How do you grip a protein surface where flat aromatic rings lie among charged side chains and exposed backbone? The rings invite a greasy cover, while the polar groups need partners to replace any water they lose. That is the problem at this site on a cold-shock domain (CSD)-containing protein, and the binder facing it is a nanobody. Every structure and outcome here comes from a predictive model, with no binding measured.

Target sequence: MAKGTVKWFNPTKGYGFIQPSNGGKDVFVHISAVEKAGLSTLNEGQSVEYEEVANRGKTSAENLKV

Starting nanobody: EVQLVESGGGVVQPGGSLRLSCAASGFTMSGEIMYWYRQAAGIERELIARIISVSSIAYVDSVKGRFTISRDNSENTMYLQMNSLRAEDTGLYYCAKIDWEDSDRVHFIWGQGTLVTVSS

Structure prediction before any mutation:
């Protein structure tokens, strides 16, 4: 599990980005991962744990814990 | 090879209805966030609706209750039913999907747009 801070999330557009705590590139998060965690949105500055999952050559955050 | 083709635009009177279509090729629409945007002359494109699934749909306030987004996965086609049209709904209507990198940048893939004109 990686740790990060929500950089921004737009529930209307259905995606956002997480800034990793250990540095590096921001990680894309799809609203489906947010909904699977029982949430309707993420808030800027919110602490989150996540897994980086590669699919079709693209990395996204999955298995979110807040 | 990813393509989006909009159709169904036209001229209608205020209070009228139109149904727009967005046919996709080169990818399977059901796994994607799909968008409708519109653009009036001289303004930036604005988001109006998005769909991920039948249970995950969002609209901007200006179109809630008047527009309905839907998708037919067997036809790989998204629709926008527009009712109670107003003059301010005039513009080019685009469907879009996002593509992203391992960074904070998002790239949009757009169709060519279909023109909707609401006038008496």
């Amino acid at each position: 599990m990686a740790k990060g801070t929500v950089k921004w999330f737009n529930p209307t557009k259905g995606y956002g980005f997480i800034q990793p705590s250990n540095g590096g590139k921001d990680v894309f998060v799809h609203i489906s991962a947010v909904e699977k965690a029982g949430l309707s949105t993420l808030n800027e500055g919110q602490s989150v744990e996540y897994e980086e999952v590669a699919n079709r050559g693209k990395t996204s955050a999955e298995n979110l814990k807040v | 090879e990813v393509q989006l083709v909009e159709s169904g635009g036209g001229v209608v009177q205020p209070g009228g209805s139109l149904r727009l279509s967005c046919a996709a090729s080169g990818f399977t629409m059901s796994g994607e966030i799909m968008y409708w945007y519109r653009q009036a002359a001289g303004i930036e494109r604005e988001l109006i609706a998005r769909i991920i699934s039948v249970s995950s749909i969002a609209y901007v306030d200006s179109v809630k209750g008047r527009f309905t987004i839907s998708r037919d996965n067997s036809e790989n086609t998204m629709y926008l039913q527009m009712n109670s049209l107003r003059a301010e709904d005039t513009g080019l209507y685009y469907c879009a999907k996002i593509d992203w990198e391992d960074s904070d940048r998002v790239h949009f893939i757009w169709g060519q747009g279909t023109l909707v004109t609401v006038s008496s």

Numbering runs sequentially along each chain, without an antibody scheme. At the start, the nanobody's CDR3 loop covers the target's Y15, F17 and F28, while CDR1 and CDR2 meet the target's P11 to G14 stretch and the area around H30.

## Design 1: W100->Q

The binder's W100, in CDR3, rests against target F28 and K58 and hydrogen-bonds to the backbone of T59. With glutamine there, predicted affinity increases sharply.

Q100 keeps those contacts and adds a backbone hydrogen bond to target K58. Binder D99 loses its salt bridge to that lysine, but D102 gains one with target K25, and binder S103 now bonds to the backbone of target D26 and F28. The slimmer side chain probably lets the loop settle against the target's strand. This swap is carried forward.

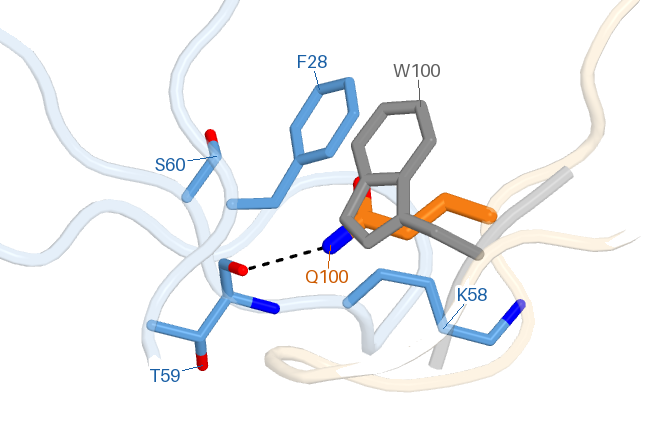
W100->Q, with the old side chain in gray, the new one in orange and target F28, K58, T59 and S60 in blue. Here and below, any dashes link polar atoms that lie close in one sampled model; the description keeps to bonds found in a majority of the models.

## Design 2: S103->E

Besides bonding to the backbone of target D26 and F28, binder S103 touches target T59. Swapping it for glutamate brings a large predicted loss.

E103 only grazes target F17, K25 and D26, and binder Q100 lets go of target F28 and K58. A long, charged side chain seems to fit poorly where the two backbones meet.

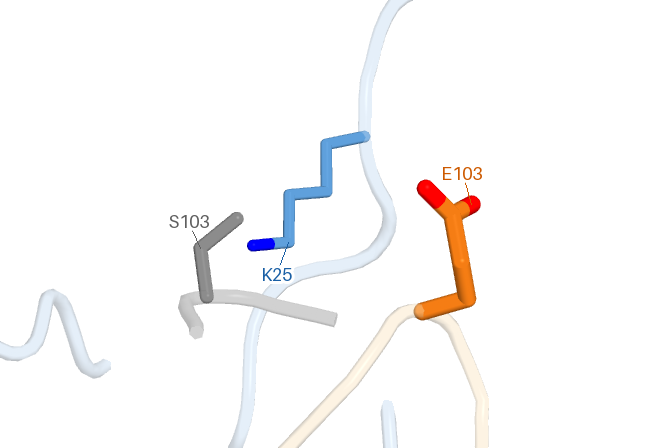
S103->E near target K25, with the old binder laid onto the new pose.

## Design 3: D104->L

Next along CDR3, D104 lies against target K25 and D26, and leucine replaces it. Predicted affinity decreases steeply.

L104 finds no lasting partner, and the binder loses both the D102 salt bridge and the S103 bond to target F28. Aspartate may help hold the loop's shape in a way that a hydrocarbon cannot.

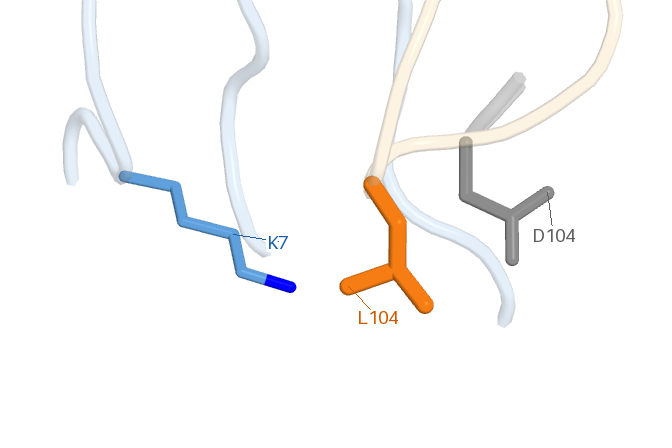
D104->L near target K7, with the old binder overlaid on the new pose.

## Design 4: I98->Q

Glutamine takes the place of CDR3's I98, which sits on the rings of target Y15 and F28. The predicted loss is large.

The model cannot place this binder reliably, so there are no new contacts to read. A polar amide is plausibly a poor cover for an aromatic patch.

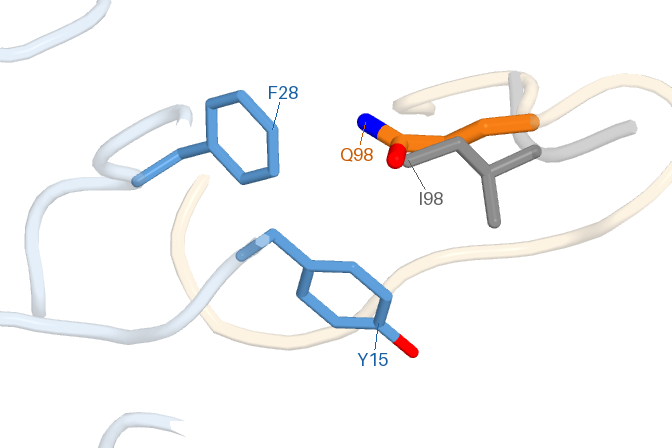
I98->Q with target Y15 and F28.

## Design 5: R50->H

In CDR2, R50 hydrogen-bonds to the backbone of target P11 and T12. When it becomes histidine, predicted affinity falls far below that of the best design so far.

No dependable binding arrangement emerges. Histidine is shorter and mostly neutral, and presumably cannot match arginine's reach to backbone carbonyls.

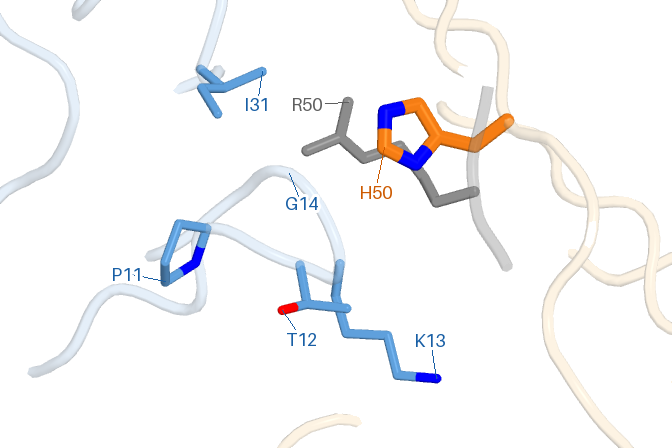
R50->H with target P11, T12, K13, G14 and I31.

## Design 6: D102->I

This swap puts isoleucine in place of binder D102, the salt-bridge partner of target K25. The result is a large decrease in predicted affinity.

I102 makes no stable contact. Binder Q100 also leaves target F28 and K58, which are picked up by binder E101 and D99, respectively. That reshuffling suggests a disturbed loop, beyond the missing charge pair.

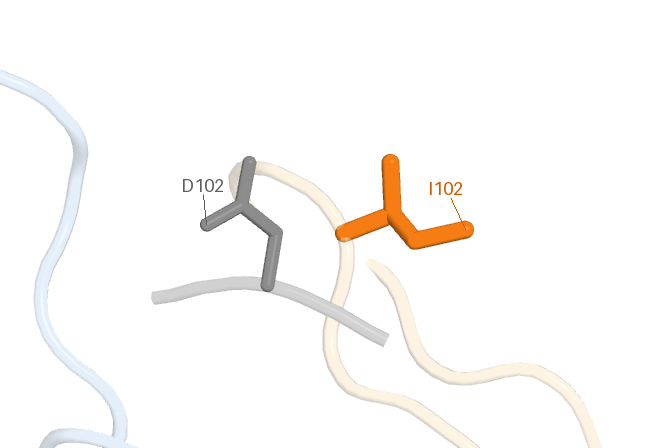
D102->I, with the old binder laid onto the new pose and no target residue close enough to draw.

## Design 7: I98->L

Binder I98, on target Y15 and F28, now becomes its isomer leucine. Predicted affinity increases.

L98 covers the same rings, and the only other difference is that binder I33 no longer touches target G14. The contacts do not explain the gain, though moving the branch outward may improve the fit. L98 joins Q100 in the best design so far.

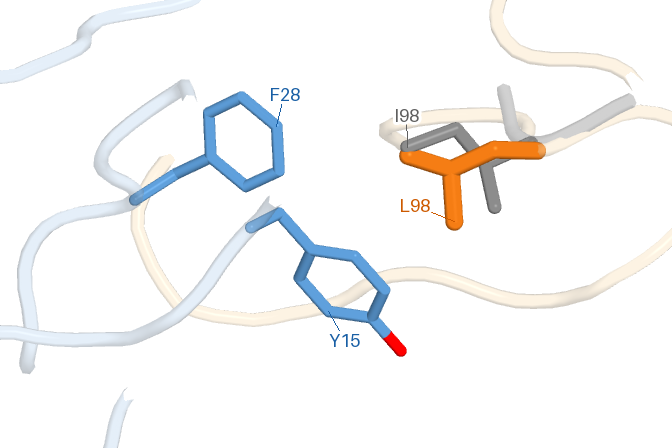
I98->L with target Y15 and F28.

## Design 8: S103->G

Glycine removes the side chain of binder S103, which contacts target D26, F28 and T59. A large predicted loss follows.

G103 merely brushes the target, the backbone bonds are gone, and binder D102 loses its salt bridge. Being small is apparently not enough, perhaps because glycine leaves the loop too flexible.

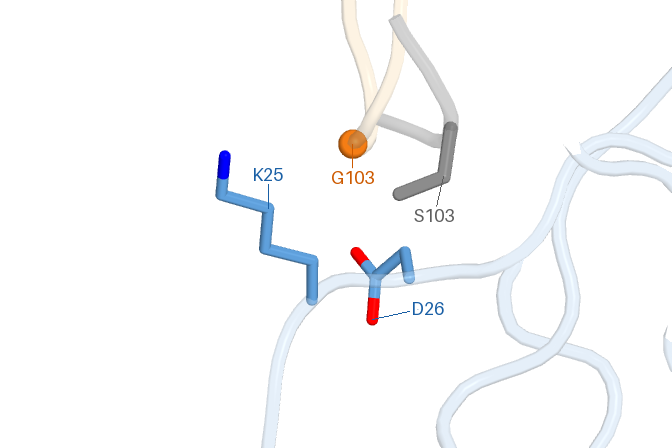
S103->G near target K25 and D26, with the old binder overlaid on the new pose.

## Design 9: Y59->L

The binder's Y59, a CDR2 residue with no steady hold on the target, changes to leucine. Predicted affinity stays about level.

Leucine makes no lasting contact either, as expected for a position outside the interface. Tyrosine stays.

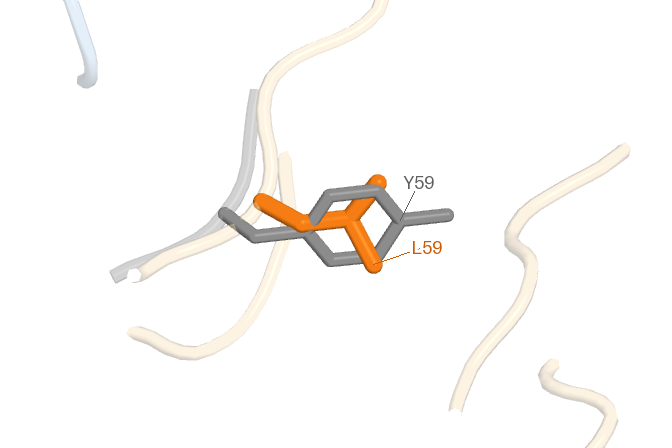
Y59->L, with no target residue close enough to draw.

## Design 10: R50->T

Threonine replaces binder R50 and its bonds to the backbone of target P11 and T12. Predicted affinity decreases greatly.

The nanobody shifts, and T50 touches and hydrogen-bonds to target H30. Other new bonds appear, but binder Y35 loses target K13 and binder I33 loses target H30. Arginine's long reach seems to help position the whole binder.

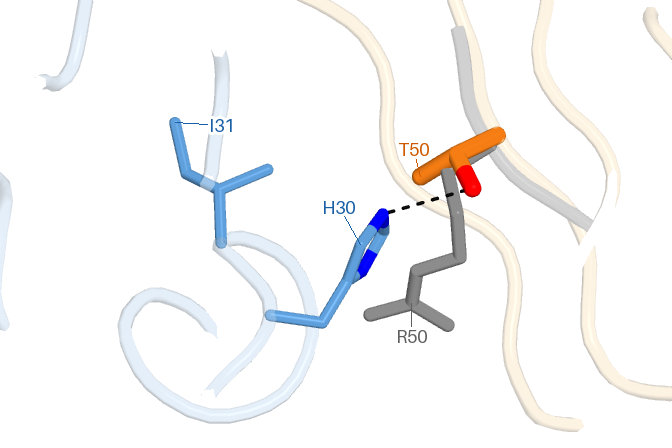
R50->T near target H30 and I31, with the old binder laid onto the new pose.

## Design 11: Q100->W

Binder Q100, in contact with target F28, K58 and T59, returns to tryptophan, this time alongside L98. The reversal carries a large predicted loss.

W100 touches the same residues but lacks the backbone bond to target K58, and binder S103 loses its pairing with target F28. Binder D99 regains its salt bridge without making up the difference. This mirrors the first design and supports the idea that glutamine helps seat the loop.

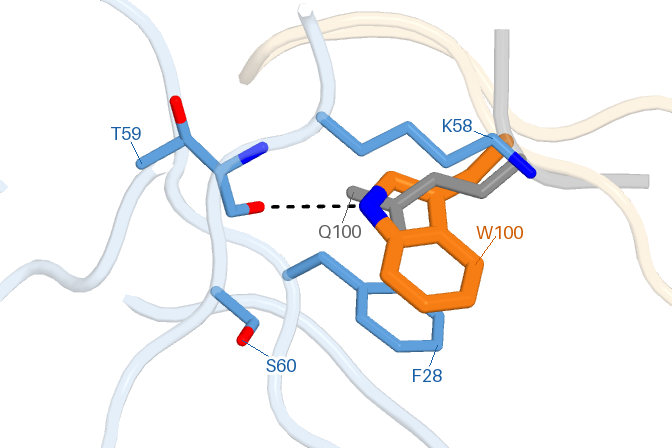
Q100->W with target F28, K58, T59 and S60.

## Design 12: D102->E

Binder D102, paired with target K25, grows by one carbon to glutamate. There is little change in predicted affinity.

E102 holds no steady contact, so the salt bridge itself looks dispensable. Set beside the isoleucine result, this suggests that the loop mainly needs an acidic or water-friendly residue here. Aspartate is kept.

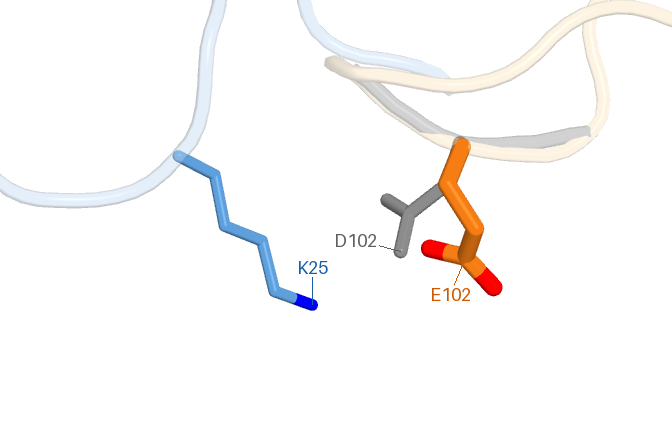
D102->E with target K25.

## Design 13: S103->Y

Tyrosine is tried at binder S103, which lies by target T59 and bonds to the backbone of D26 and F28. Predicted affinity drops sharply.

Y103 leans on target K25, V27 and T59 and hydrogen-bonds to E52, but both bonds to the target's backbone disappear. The new contacts appear to be a poor trade for them.

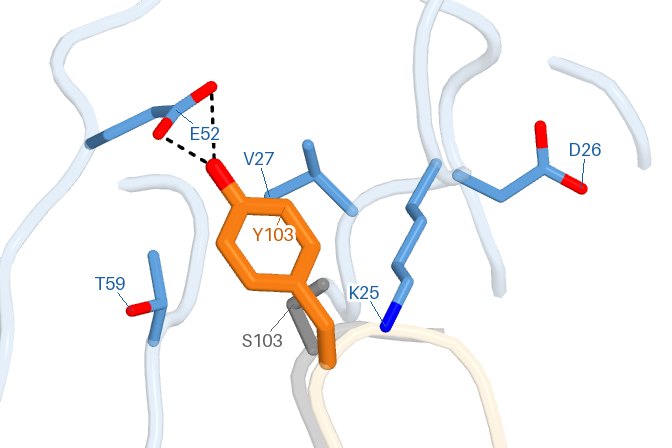
S103->Y with target K25, D26, V27, E52 and T59.

## Design 14: R50->W

Here tryptophan stands in for binder R50, the partner of target P11 and T12. The model predicts a heavy loss.

The binder's placement becomes uncertain. A rigid ring with a single donor probably cannot reproduce the hydrogen bonds made by arginine's tip.

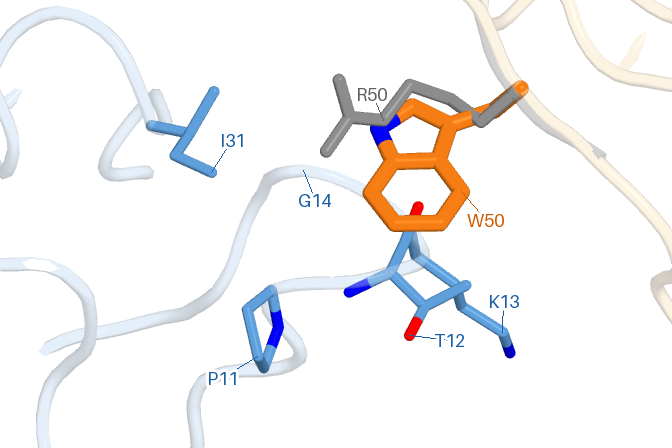
R50->W laid onto the earlier design's pose, with target P11, T12, K13, G14 and I31.

## Design 15: Q100->Y

Binder Q100 gives way to tyrosine at its seat on target F28, K58 and T59. The decrease in predicted affinity is large.

Y100 adds target F17 and keeps the backbone bond to K58, but loses the bond to T59, and the nanobody moves. As with tryptophan, a bulky ring seems to make local contacts at the expense of the wider fit.

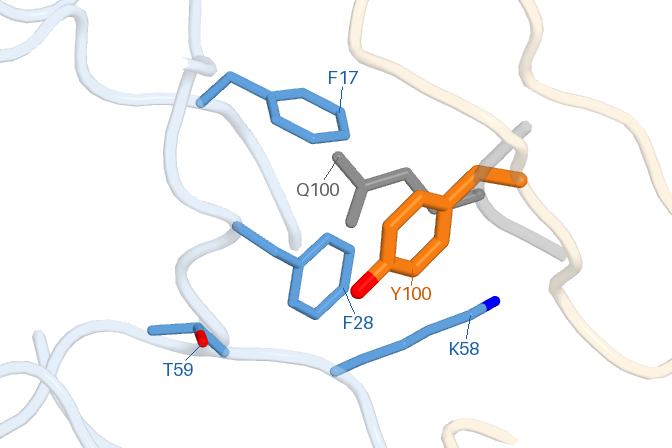
Q100->Y near target F17, F28, K58 and T59, with the old binder overlaid on the new pose.

## Design 16: D104->V

In the best design so far, binder D104 touches target K25 and D26 and pairs backbone to backbone with D26. Valine here produces a large predicted loss.

V104 retains only target K25, while binder D102 loses its salt bridge and S103 its bond to target D26. As with leucine, a hydrophobic residue appears to unsettle its neighbours.

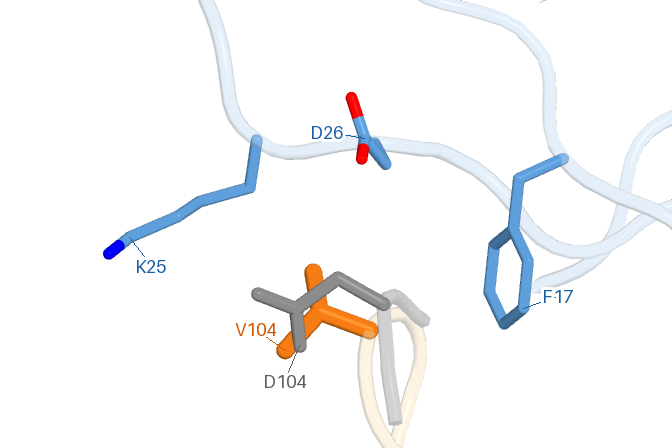
D104->V with target F17, K25 and D26.

## Design 17: D104->K

Lysine reverses the charge of binder D104, beside target K25 and D26. Predicted affinity decreases by a wide margin.

The model settles on no trustworthy pose. Repulsion from target K25 may contribute, although the neutral swaps suggest that losing aspartate is costly in itself.

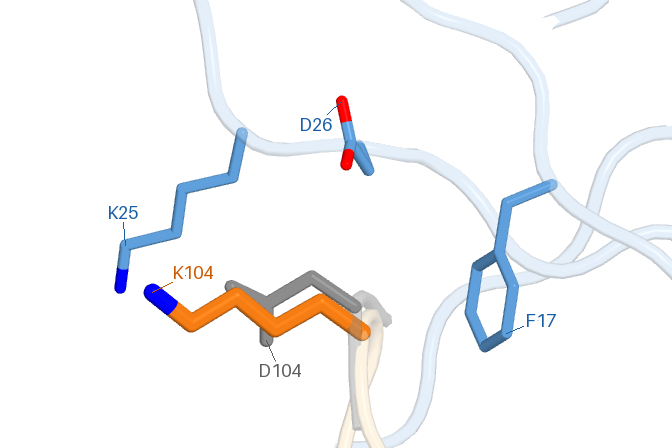
D104->K with target F17, K25 and D26.

## Design 18: S103->A

Alanine removes just the hydroxyl from binder S103, next to target D26, F28 and T59. Predicted affinity decreases, though less than with the other swaps here.

A103 keeps the backbone pairing with target F28 and the contact with T59, but loses the bond to D26. This suggests that serine contributes both a suitable size and a useful hydroxyl.

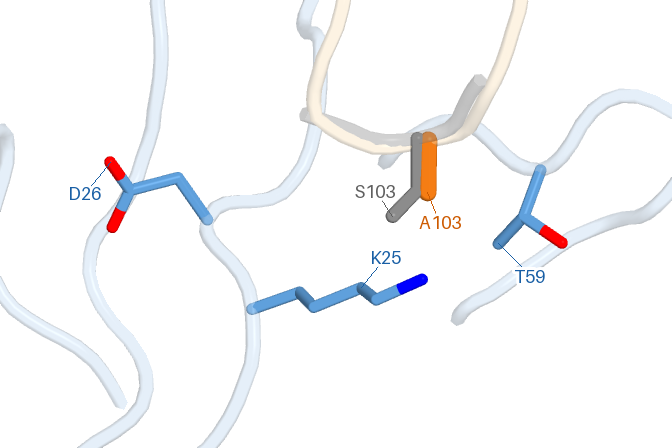
S103->A with target K25, D26 and T59.

## Design 19: F108->Y

Near the end of CDR3, F108 just skims target Y15, and tyrosine adds a hydroxyl to its ring. The swap yields a predicted gain and is kept.

Y108 lightly touches target K13 as well as Y15. Such faint contacts leave the gain unexplained, though a polar tip may suit the edge of the interface.

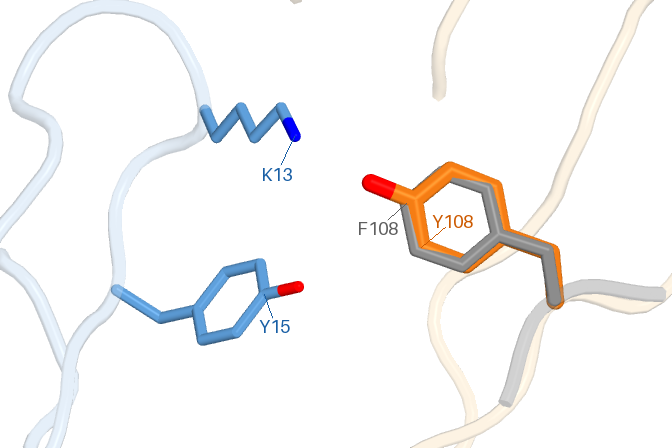
F108->Y with target K13 and Y15.

## What this target wants

The best design overall is W100->Q/I98->L/F108->Y, with a confidently modelled interface and a large predicted gain over the start.

Final nanobody: EVQLVESGGGVVQPGGSLRLSCAASGFTMSGEIMYWYRQAAGIERELIARIISVSSIAYVDSVKGRFTISRDNSENTMYLQMNSLRAEDTGLYYCAKLDQEDSDRVHYIWGQGTLVTVSS

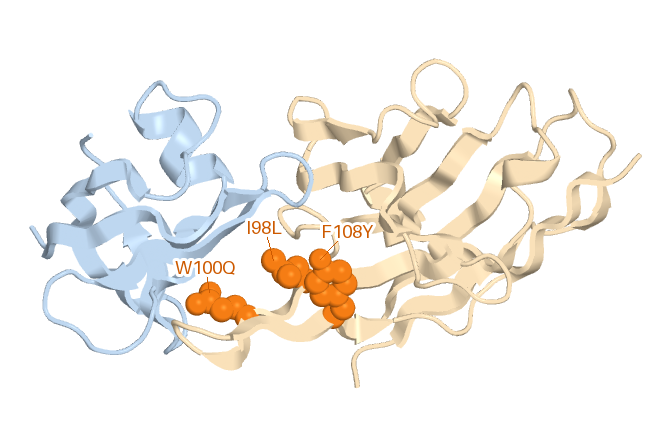
The final complex, with the target in pale blue, the binder in pale orange and the changed side chains as orange spheres.

The predictions favor a binder that covers the aromatic patch and hydrogen-bonds to the backbone around it. Binder position 98 does best with a hydrophobic side chain on target Y15 and F28, leucine ahead of isoleucine. Glutamine at 100 engages target F28, K58 and T59, and serine at 103 fits against the backbone of target D26 and F28. In CDR2, arginine at 50 reaches the backbone of target P11 and T12.

Around that core, the model prefers the binder to have aspartate at 104, either acid at 102 and tyrosine at 108. It disfavors aromatic rings at 100, an amide at 98, hydrophobic residues at 102 or 104, lysine at 104, and every replacement tried for R50 or S103. Above all, the predictions argue against adding side-chain contacts at the cost of hydrogen bonds to the target's backbone.